An antibody Fv on the Met-Arg loop of a bacterial peptidylprolyl isomerase

An arginine stands out at this site. It sits beside a methionine on an exposed loop of a bacterial peptidylprolyl isomerase, an enzyme that helps proteins fold by isomerizing the bonds before proline. The binder, an antibody Fv, must satisfy that arginine's positive charge while covering the greasy surface around it. All the structures and binding outcomes described here are computed; none has been measured in a laboratory.

Target sequence: MSQVRASHILLMYKGSMRSTATRSKDEALQQITDLKSQIDSGADFADLARKHSDCPSSRSGGDLGSFGKGQMVKPFEDATYSMEVGHTSGIVETDFGYHLIQRTG

Starting Fv, VH then VL: VH: EVQLVESGGGLVQPGGSLRLSCAASGFTLSNYIIHWVRQAPGKGLEWVASIKPSLGSTSYADSVKGRFTISADTSKNTAYLQMNSLRAEDTAVYYCAREGYTKDYYGLDYWGQGTLVTVSS VL: DIQMTQSPSSLSASVGDRVTITCRASQSIDIELAWYQQKPGKAPKLLIYSATTLQSGVPSRFSGSRSGTDFTLTISSLQPEDFATYYCQQQDWLSPGGITFGQGTKVEIK

Predicted structure:
């Protein structure tokens, strides 16, 4: 099984999986969309992850390390495997909330 | 007060079926992740399945995939475990448990007292 | 899914002893860990969550720590009511699987 490496930014919303966030689902979508625009305009992905991500990986700039198939929830896995190294995904929804995913390996 | 009460256990032959219930009180079940965890006689704890009813999200241990189905009826504040094609190795006390959530929290903070399922000829 | 290797499987100790139980995770990405106590005929009871935080009502003689993929439960001065079986439990973030328990450690009277 081939491995991939990724970083991500996660915005949770009230009621998403394991969420303590108070923002609504619509607010989370608006905010992750704004972050995508900033990344597309040259903002540093890791800096935005440190500032904004609700995942514990925010402390490492969103870095999740390497993983194989079956190790992440399906929407996250599919998005990561479908893009080239160095690319950032569009907005990906999982039960945890909204993600931006950058494939780093 | 938060309570979980399991029911529906009993004696069943291999290949048979049972439906377990987990009645919740003191909290709104649909807002939490509910787990079924089993313990074979003299053995350790084994996670079986989980559901977050508000999202409809489910997951299963490999040992039960295709045979067991977790569900919830939010109007009755109750979770269920439908167990089909039962095997001797499914013999265990079945607990339901609630997973609390905060920013840094995950843990099964409330457990029922369990219901015994015995699969024997 | 992540495997948890718990050691020892059993130990004998006297009241007042310091007891240490270890769990090792098979992978190191974003592991969340809890510790449970179970007495015979009873459901497990949550002791520690997020590796180091005591659940409300749990005596301060219980503590948890983490070093990489190694997690430790310590009972600083064992009491009679602490003779029980202890389990660690983990949840990997973004994993499609559920949770995994260690094999358990039975703490018995010496």
């Amino acid at each position: 099984m081939s491995q991939v490496r990724a970083s991500h930014i996660l915005l949770m919303y009230k009621g998403s999986m394991r969420s303590t966030a108070t923002r609504s689902k619509d607010e989370a979508l608006q905010q992750i969309t704004d972050l995508k625009s900033q990344i597309d305009s040259g903002a540093d992905f890791a800096d935005l992850a440190r500032k904004h991500s609700d995942c514990p990986s925010s402390r490492s700039g969103g870095d999740l390390g390497s993983f194989g198939k079956g190790q992440m929830v399906k929407p996250f896995e599919d998005a990561t495997y479908s893009m080239e190294v160095g690319h950032t995904s569009g907005i990906v929804e999982t039960d945890f909330g909204y993600h931006l995913i950058q494939r780093t390996g | 007060e938060v309570q979980l009460v399991e029911s529906g256990g009993g004696l069943v032959q291999p290949g048979g079926s049972l439906r377990l219930s987990c009645a919740a009180s003191g909290f709104t079940l649909s807002n939490y992740i509910i787990h079924w965890v089993r313990q074979a006689p003299g053995k350790g704890l084994e996670w079986v399945a989980s559901i977050k009813p508000s999202l409809g999200s489910t997951s299963y241990a490999d040992s039960v995939k295709g045979r067991f189905t977790i569900s919830a009826d939010t109007s009755k504040n109750t979770a269920y475990l439908q167990m089909n094609s039962l095997r001797a190795e499914d013999t265990a006390v079945y607990y339901c448990a609630r997973e609390g959530y905060t920013k840094d929290y995950y843990g099964l903070d409330y457990w029922g007292q369990g219901t015994l399922v015995t699969v024997s000829s | 899914d992540i495997q948890m290797t718990q050691s020892p499987s059993s130990l004998s100790a006297s009241v007042g002893d310091r007891v240490t139980i270890t769990c090792r995770a098979s992978q190191s990405i974003d592991i969340e860990l809890a510790w449970y106590q179970q007495k015979p005929g009873k459901a497990p009871k949550l002791l520690i969550y997020s590796a180091t935080t005591l659940q409300s009502g749990v005596p301060s003689r219980f503590s948890g720590s983490r070093s990489g993929t190694d997690f430790t439960l310590t009972i600083s001065s064992l009491q009679p009511e602490d003779f029980a079986t202890y389990y660690c439990q983990q949840q990997d973030w973004l994993s499609p699987g559920g949770i995994t328990f260690g094999q358990g450690t039975k703490v018995e009277i010496k």

Residues are numbered sequentially along each chain, not by an antibody scheme. The arginine is target Arg18, and its neighbor is Met17. In the starting model, VH Glu99 forms a salt bridge with Arg18, and VL Gln91 hydrogen-bonds to it. VH Ile33, Lys52 and Leu55 cover Met17, while VH Ser57 hydrogen-bonds to target Asp95. The third VL loop reaches a second patch: Trp93 lies against Met12, Cys55 and Pro56, and Leu94 sits among Met72, Phe76 and Phe96. Each candidate below is compared with the parent sequence, meaning the best design so far, which changes only when stated.

Candidate 1 is VL Trp93→Asn, and it is expected to hurt binding severely. In the parent sequence, Trp93 covers Met12, Cys55 and Pro56 of the target with a broad aromatic face. With Asn there, the model no longer settles on a reliable placement, so no new contacts can be read. A small polar side chain probably cannot replace the nonpolar cover this patch receives from Trp. The parent sequence stays as it was.

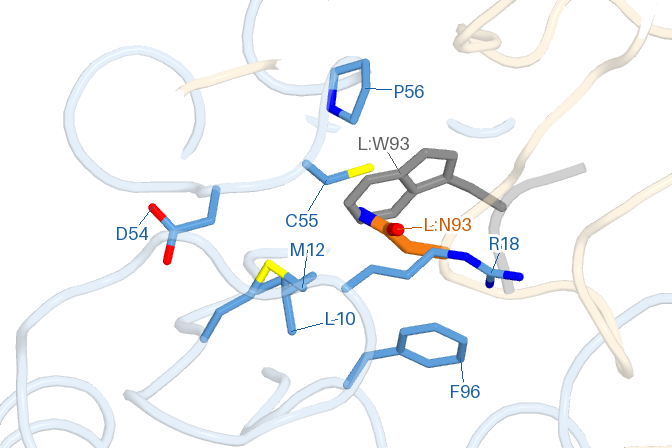
Close-up of VL Trp93→Asn, with the old side chain in gray, the new one in orange and target residues, including Met12, Cys55 and Pro56, in blue. In every panel, a dashed line is a polar contact in that particular model; the discussion ignores those that don't recur across predictions.

Candidate 2 is VL Pro96→Phe. Computed binding goes up by a large margin, and Phe96 is carried forward in the new parent sequence. Pro96 touches target Met72; Phe96 lies against Met17 instead. Two contacts disappear elsewhere, VH Leu55 with Ser16 and the packing of VL Gln91 on Arg18, although Gln91 keeps its hydrogen bond. The likely gain is a large aromatic surface against the flexible, nonpolar side chain of Met17.

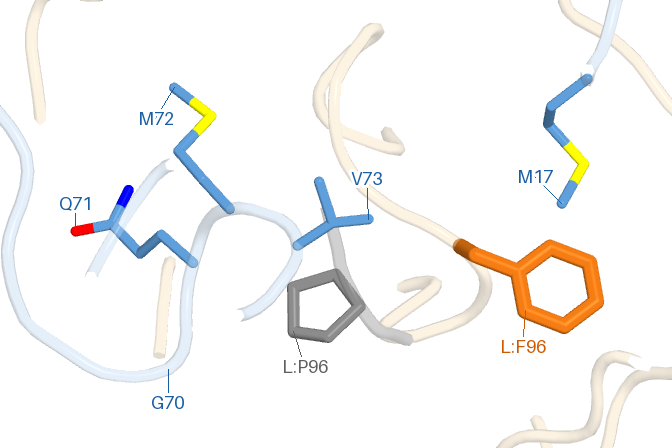
Close-up of VL Pro96→Phe, with target residues Met17, Met72 and Val73 among those drawn.

Candidate 3 is VH Leu55→Thr, a replacement in the second VH loop that is predicted to be strongly damaging. Leu55 packs against target Met17 in the parent sequence. The Thr version has no dependable modelled pose, so its contacts remain unknown. Thr is smaller and more polar than Leu, and probably offers Met17 too little nonpolar surface. Leu55 is retained.

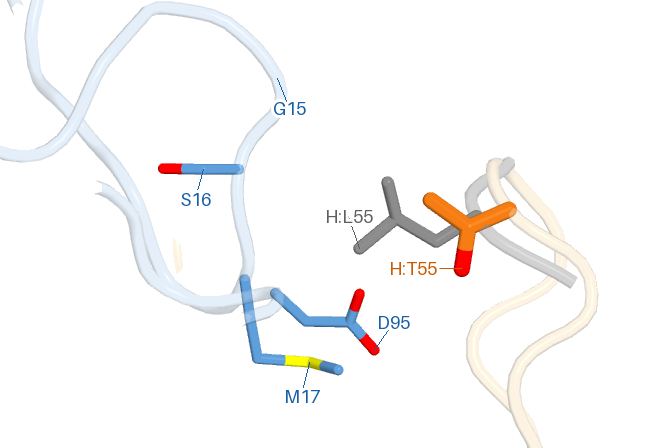
Close-up of VH Leu55→Thr, with the variant laid onto the earlier design's pose near target Ser16, Met17 and Asp95.

Candidate 4, VH Glu99→Asp, is expected to hurt. The salt bridge to target Arg18 survives, as the negative charge is unchanged, but its surroundings shift. VH Thr102 now touches Thr20, and the backbone of VH Lys103 bonds with that of Arg18, while the backbone hydrogen bonds from VL Trp93 and Ser95 to Arg18 are lost. Asp is shorter than Glu, and reaching Arg18 with it may disturb the VL side of the grip. Glu99 stays in the parent sequence.

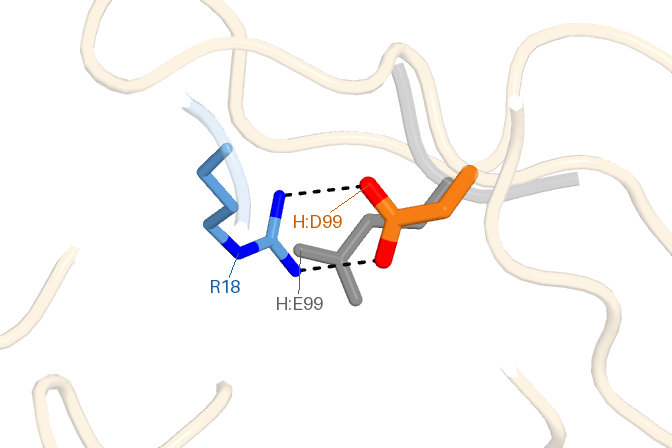
Close-up of VH Glu99→Asp beside target Arg18.

Candidate 5 is VH Ile33→Leu, and with it the modelled interface deteriorates. Ile33, in the first VH loop, lies against target Met17 and Arg18, and Leu33 touches the same two residues. The listed contacts therefore do not explain the loss. The two side chains are equally greasy but branch differently, so a subtle difference in fit is possible. Ile33 remains.

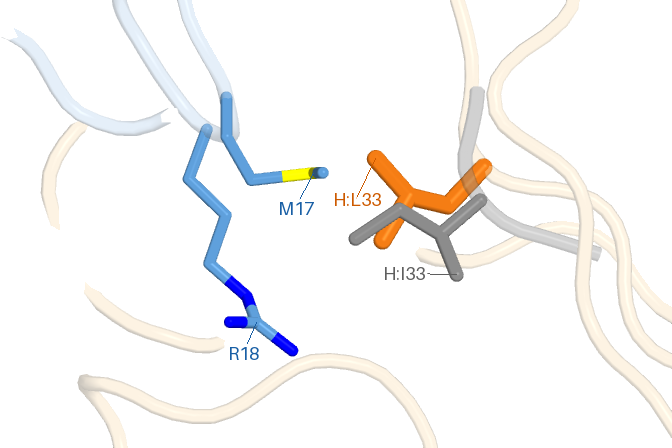
Close-up of VH Ile33→Leu with target Met17 and Arg18.

Candidate 6 returns to the second VH loop with VH Leu55→Ser, and is predicted to diminish binding greatly. Leu55 supplies nonpolar cover for target Met17; once Ser takes its place, the model again gives no trustworthy arrangement from which to read contacts. Like Thr, Ser is small and polar, which fits the inference that Met17 needs a greasy partner here. The parent sequence is unchanged.

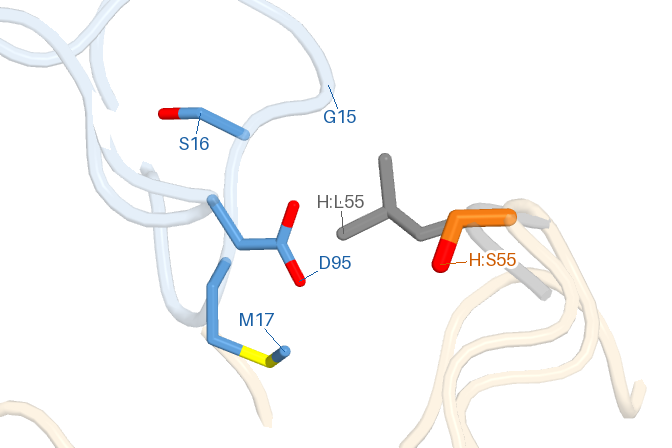
Close-up of VH Leu55→Ser, with the variant laid onto the earlier design's pose near target Ser16, Met17 and Asp95.

Candidate 7 is VL Trp93→Ser, for which computed binding goes down. In the current parent sequence, Trp93 packs against target Leu10, Met12, Cys55 and Pro56, and its backbone hydrogen-bonds to Arg18. Ser93 keeps only the backbone bond. VH Lys103 gains a contact with Asp54, and VL Leu94 loses one with Leu64. The missing nonpolar cover is the probable cost, so Trp93 stays for now.

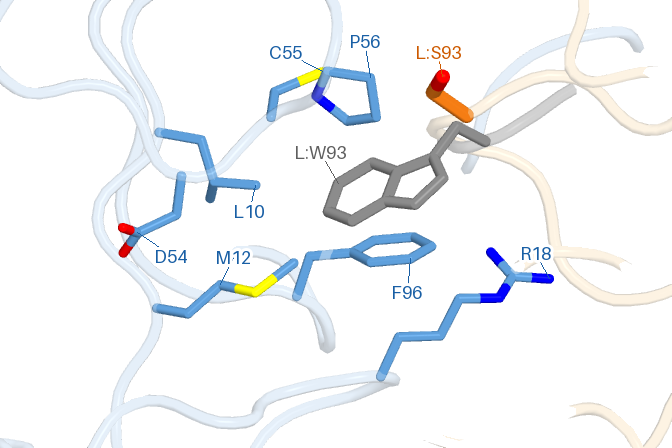
Close-up of VL Trp93→Ser, with target Leu10, Met12, Cys55 and Pro56 among the residues drawn.

Candidate 8, VL Phe96→Trp, is predicted to be damaging. Both side chains pack against target Met17, and Trp also reaches the target's own Phe96. Meanwhile, the backbone hydrogen bond from VL Trp93 to Arg18 disappears. The bulkier ring may crowd the loop and cost more than its extra contact returns. VL Phe96 is kept.

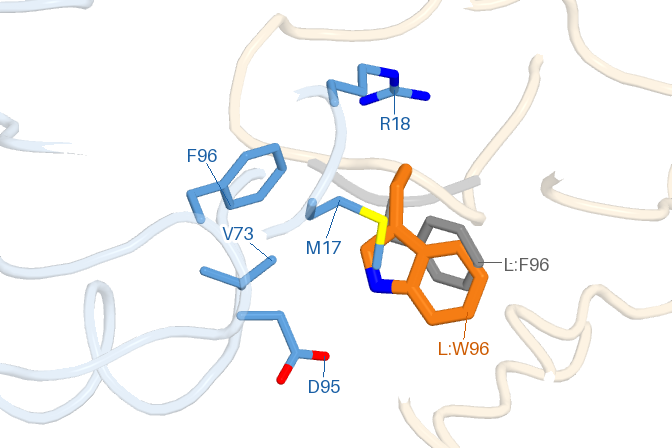
Close-up of VL Phe96→Trp, with target Met17, Arg18 and Phe96 among the residues drawn.

Candidate 9 is VL Trp93→Phe, and it is predicted to boost binding. Phe93 becomes part of the parent sequence. It still covers target Met12, Cys55 and Pro56 and keeps the backbone hydrogen bond to Arg18; it adds packing on Arg18 and gives up Leu10. The hydrogen bond between VL Gln27 and target Gln71 is also lost. A smaller aromatic ring seems to suit this patch better, retaining the nonpolar cover that Asn and Ser lack.

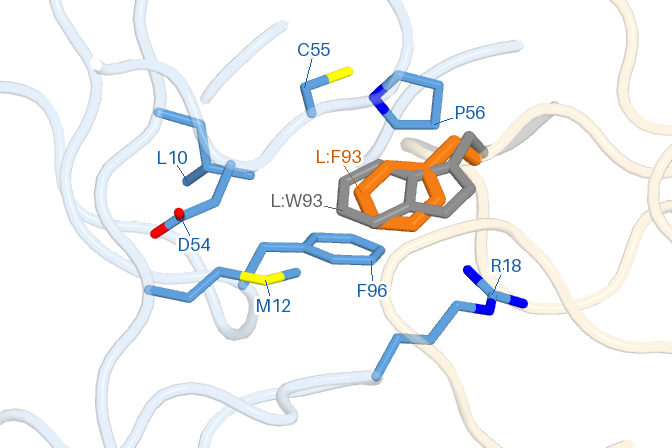
Close-up of VL Trp93→Phe, with target Met12, Arg18, Cys55 and Pro56 among the residues drawn.

Candidate 10 is VL Ile31→Asp, which is predicted to be tolerated, with binding about the same. Neither side chain makes a lasting contact with the target, although VL Gln27 regains its hydrogen bond to target Gln71. Position 31 probably lies too far from the interface for even a change from greasy to charged to matter much. With no clear gain, Ile31 stays.

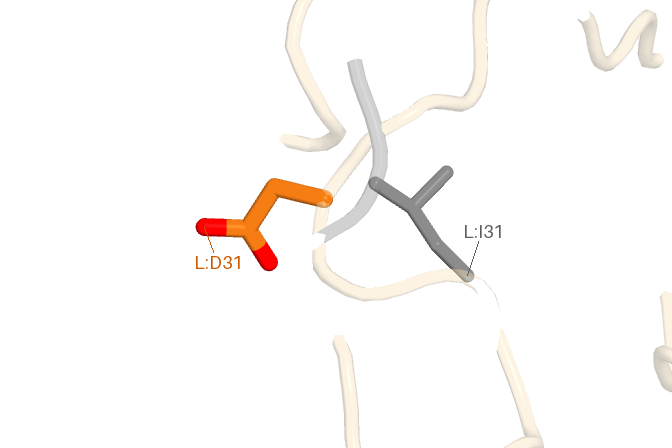
Close-up of VL Ile31→Asp, where no target residue is close enough to be drawn.

Candidate 11, VL Phe96→Tyr, is expected to hurt binding. Tyr96 packs against target Met17 just as Phe96 does, and the bond from VL Gln27 to Gln71 appears once more. What differs is the added hydroxyl, which has no recorded partner on the target; placing a polar group in a greasy contact may be the cost. The parent sequence keeps Phe96.

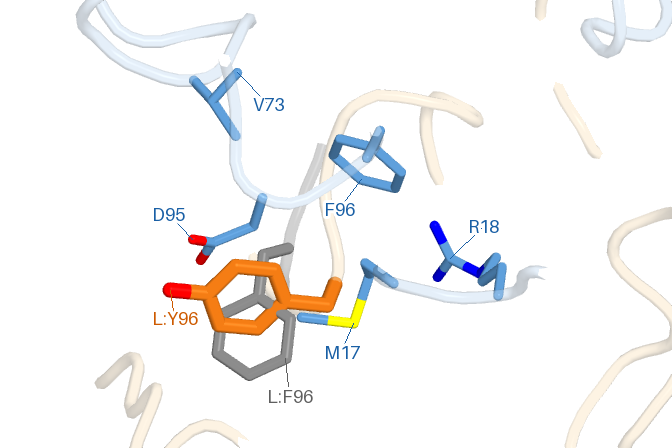
Close-up of VL Phe96→Tyr, with target Met17 and Arg18 among the residues drawn.

Candidate 12 is VL Ser95→Arg, and computed binding goes down. The backbone at position 95 hydrogen-bonds to target Arg18 before and after the replacement, so that link is not what changes. The long Arg side chain gains no listed contact, and neighboring VL Leu94 loses its packing on Phe76. Its bulk may be hard to fit into this crowded turn. Ser95 remains.

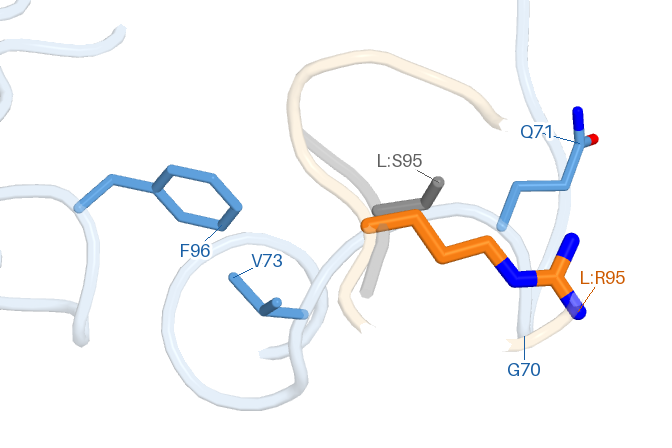
Close-up of VL Ser95→Arg, with target Gln71, Val73 and Phe96 among the residues drawn.

Candidate 13 puts a neutral side chain at the same place, VL Ser95→Gln, and the modelled interface deteriorates again. This happens despite apparent gains: Gln95 packs on target Gln71 and its side chain hydrogen-bonds to that residue's backbone, while the backbone bond to Arg18 is kept. The contacts alone do not explain the loss. Since both larger side chains fare worse, size is a more consistent suspect than charge. Ser95 is retained.

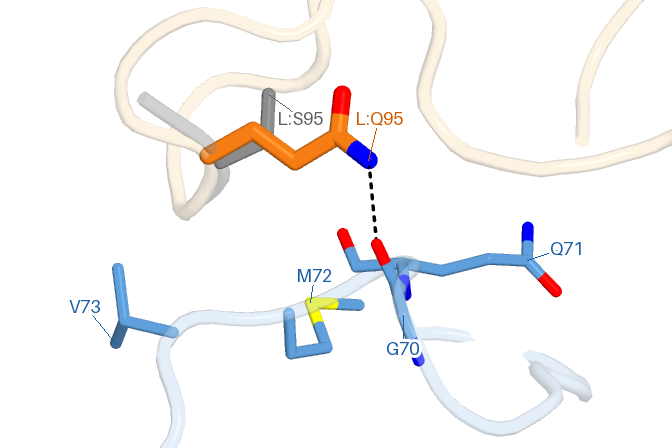
Close-up of VL Ser95→Gln, with target Gln71 and Met72 among the residues drawn.

Candidate 14 is VH Asp104→Met, a replacement in the third VH loop that is predicted to diminish binding. Asp104 forms a salt bridge with target Arg59. Met104 cannot, and packs on Pro56 instead. Giving up a charge pair for one greasy contact is the likely reason. Asp104 stays in the parent sequence.

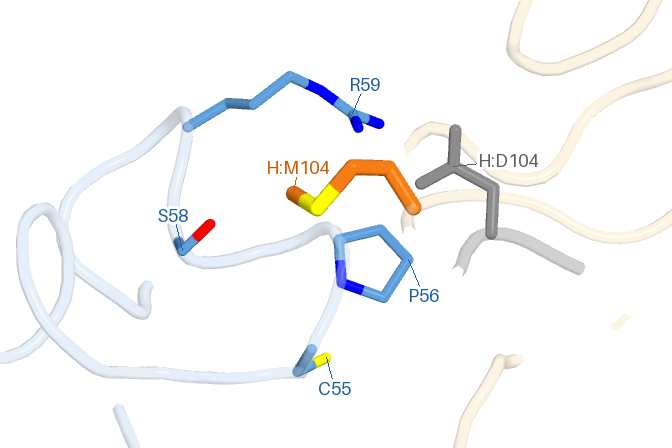
Close-up of VH Asp104→Met, with target Pro56 and Arg59 among the residues drawn.

Candidate 15 is VL Asp92→Leu. It is predicted to be advantageous and enters the parent sequence. Asp92 has only a weak, marginal contact with target Arg18 and Gln71, whereas Leu92 packs firmly against Met72. VL Gln27 also hydrogen-bonds to Gln71 in this model. The gain plausibly comes from matching a greasy side chain to a greasy neighbor.

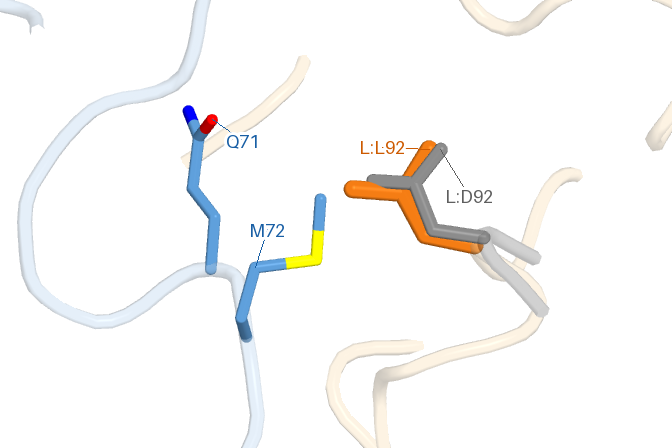
Close-up of VL Asp92→Leu with target Gln71 and Met72.

The best design overall is therefore the starting Fv with three VL replacements, Asp92→Leu, Trp93→Phe and Pro96→Phe. Its predicted binding is far better than that of the start, and its interface is modelled with confidence.

Final Fv, VH then VL: VH: EVQLVESGGGLVQPGGSLRLSCAASGFTLSNYIIHWVRQAPGKGLEWVASIKPSLGSTSYADSVKGRFTISADTSKNTAYLQMNSLRAEDTAVYYCAREGYTKDYYGLDYWGQGTLVTVSS VL: DIQMTQSPSSLSASVGDRVTITCRASQSIDIELAWYQQKPGKAPKLLIYSATTLQSGVPSRFSGSRSGTDFTLTISSLQPEDFATYYCQQQLFLSFGGITFGQGTKVEIK

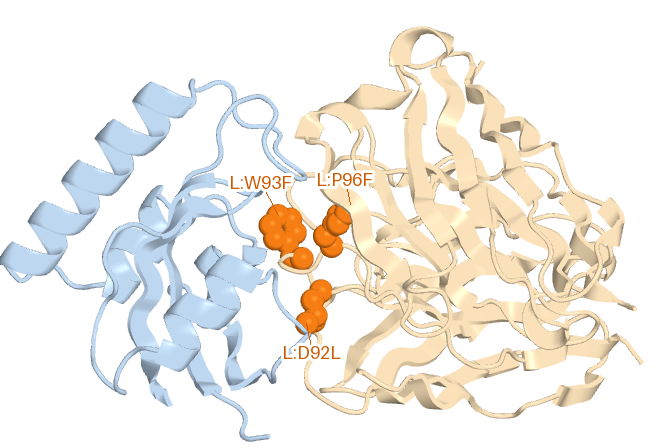
The whole final complex, with the target in pale blue, the binder in pale orange and the side chains that differ from the start as orange spheres.

What this target wants, according to the predictions, is a greasy surface with a few well-placed charges. Met17 is best covered from both chains: by Leu at VH 55, where Thr and Ser are strongly disfavored; by Ile at VH 33, which is preferred even to Leu; and by Phe at VL 96, which is favored over Pro, Trp and Tyr. The patch of Met12, Cys55 and Pro56 calls for an aromatic side chain at VL 93, with Phe ahead of Trp and small polar residues disfavored. At VL 92, Leu against Met72 is favored over Asp, though only that one replacement was tried.

The two arginines call for acids of the right length and place. Glu at VH 99 is favored for Arg18, and the shorter Asp is not an equal substitute. Asp at VH 104 pairs with Arg59 and is favored over Met. VL 95 should stay small, since Arg and Gln both lower predicted binding. VL 31 appears free to vary. VL Leu94, which packs into the pocket of His8, Leu64, Met72, Phe76 and Phe96, looks central in the final model, but no replacement tests it.

Contact lists need cautious reading. Trp at VL 96 and Gln at VL 95 both add contacts yet are predicted to bind less well, and the hydrogen bond from VL Gln27 to Gln71 comes and goes in better, worse and neutral candidates alike. The predictions favor matching the size and polarity of each side chain to its neighbors over simply collecting more contacts.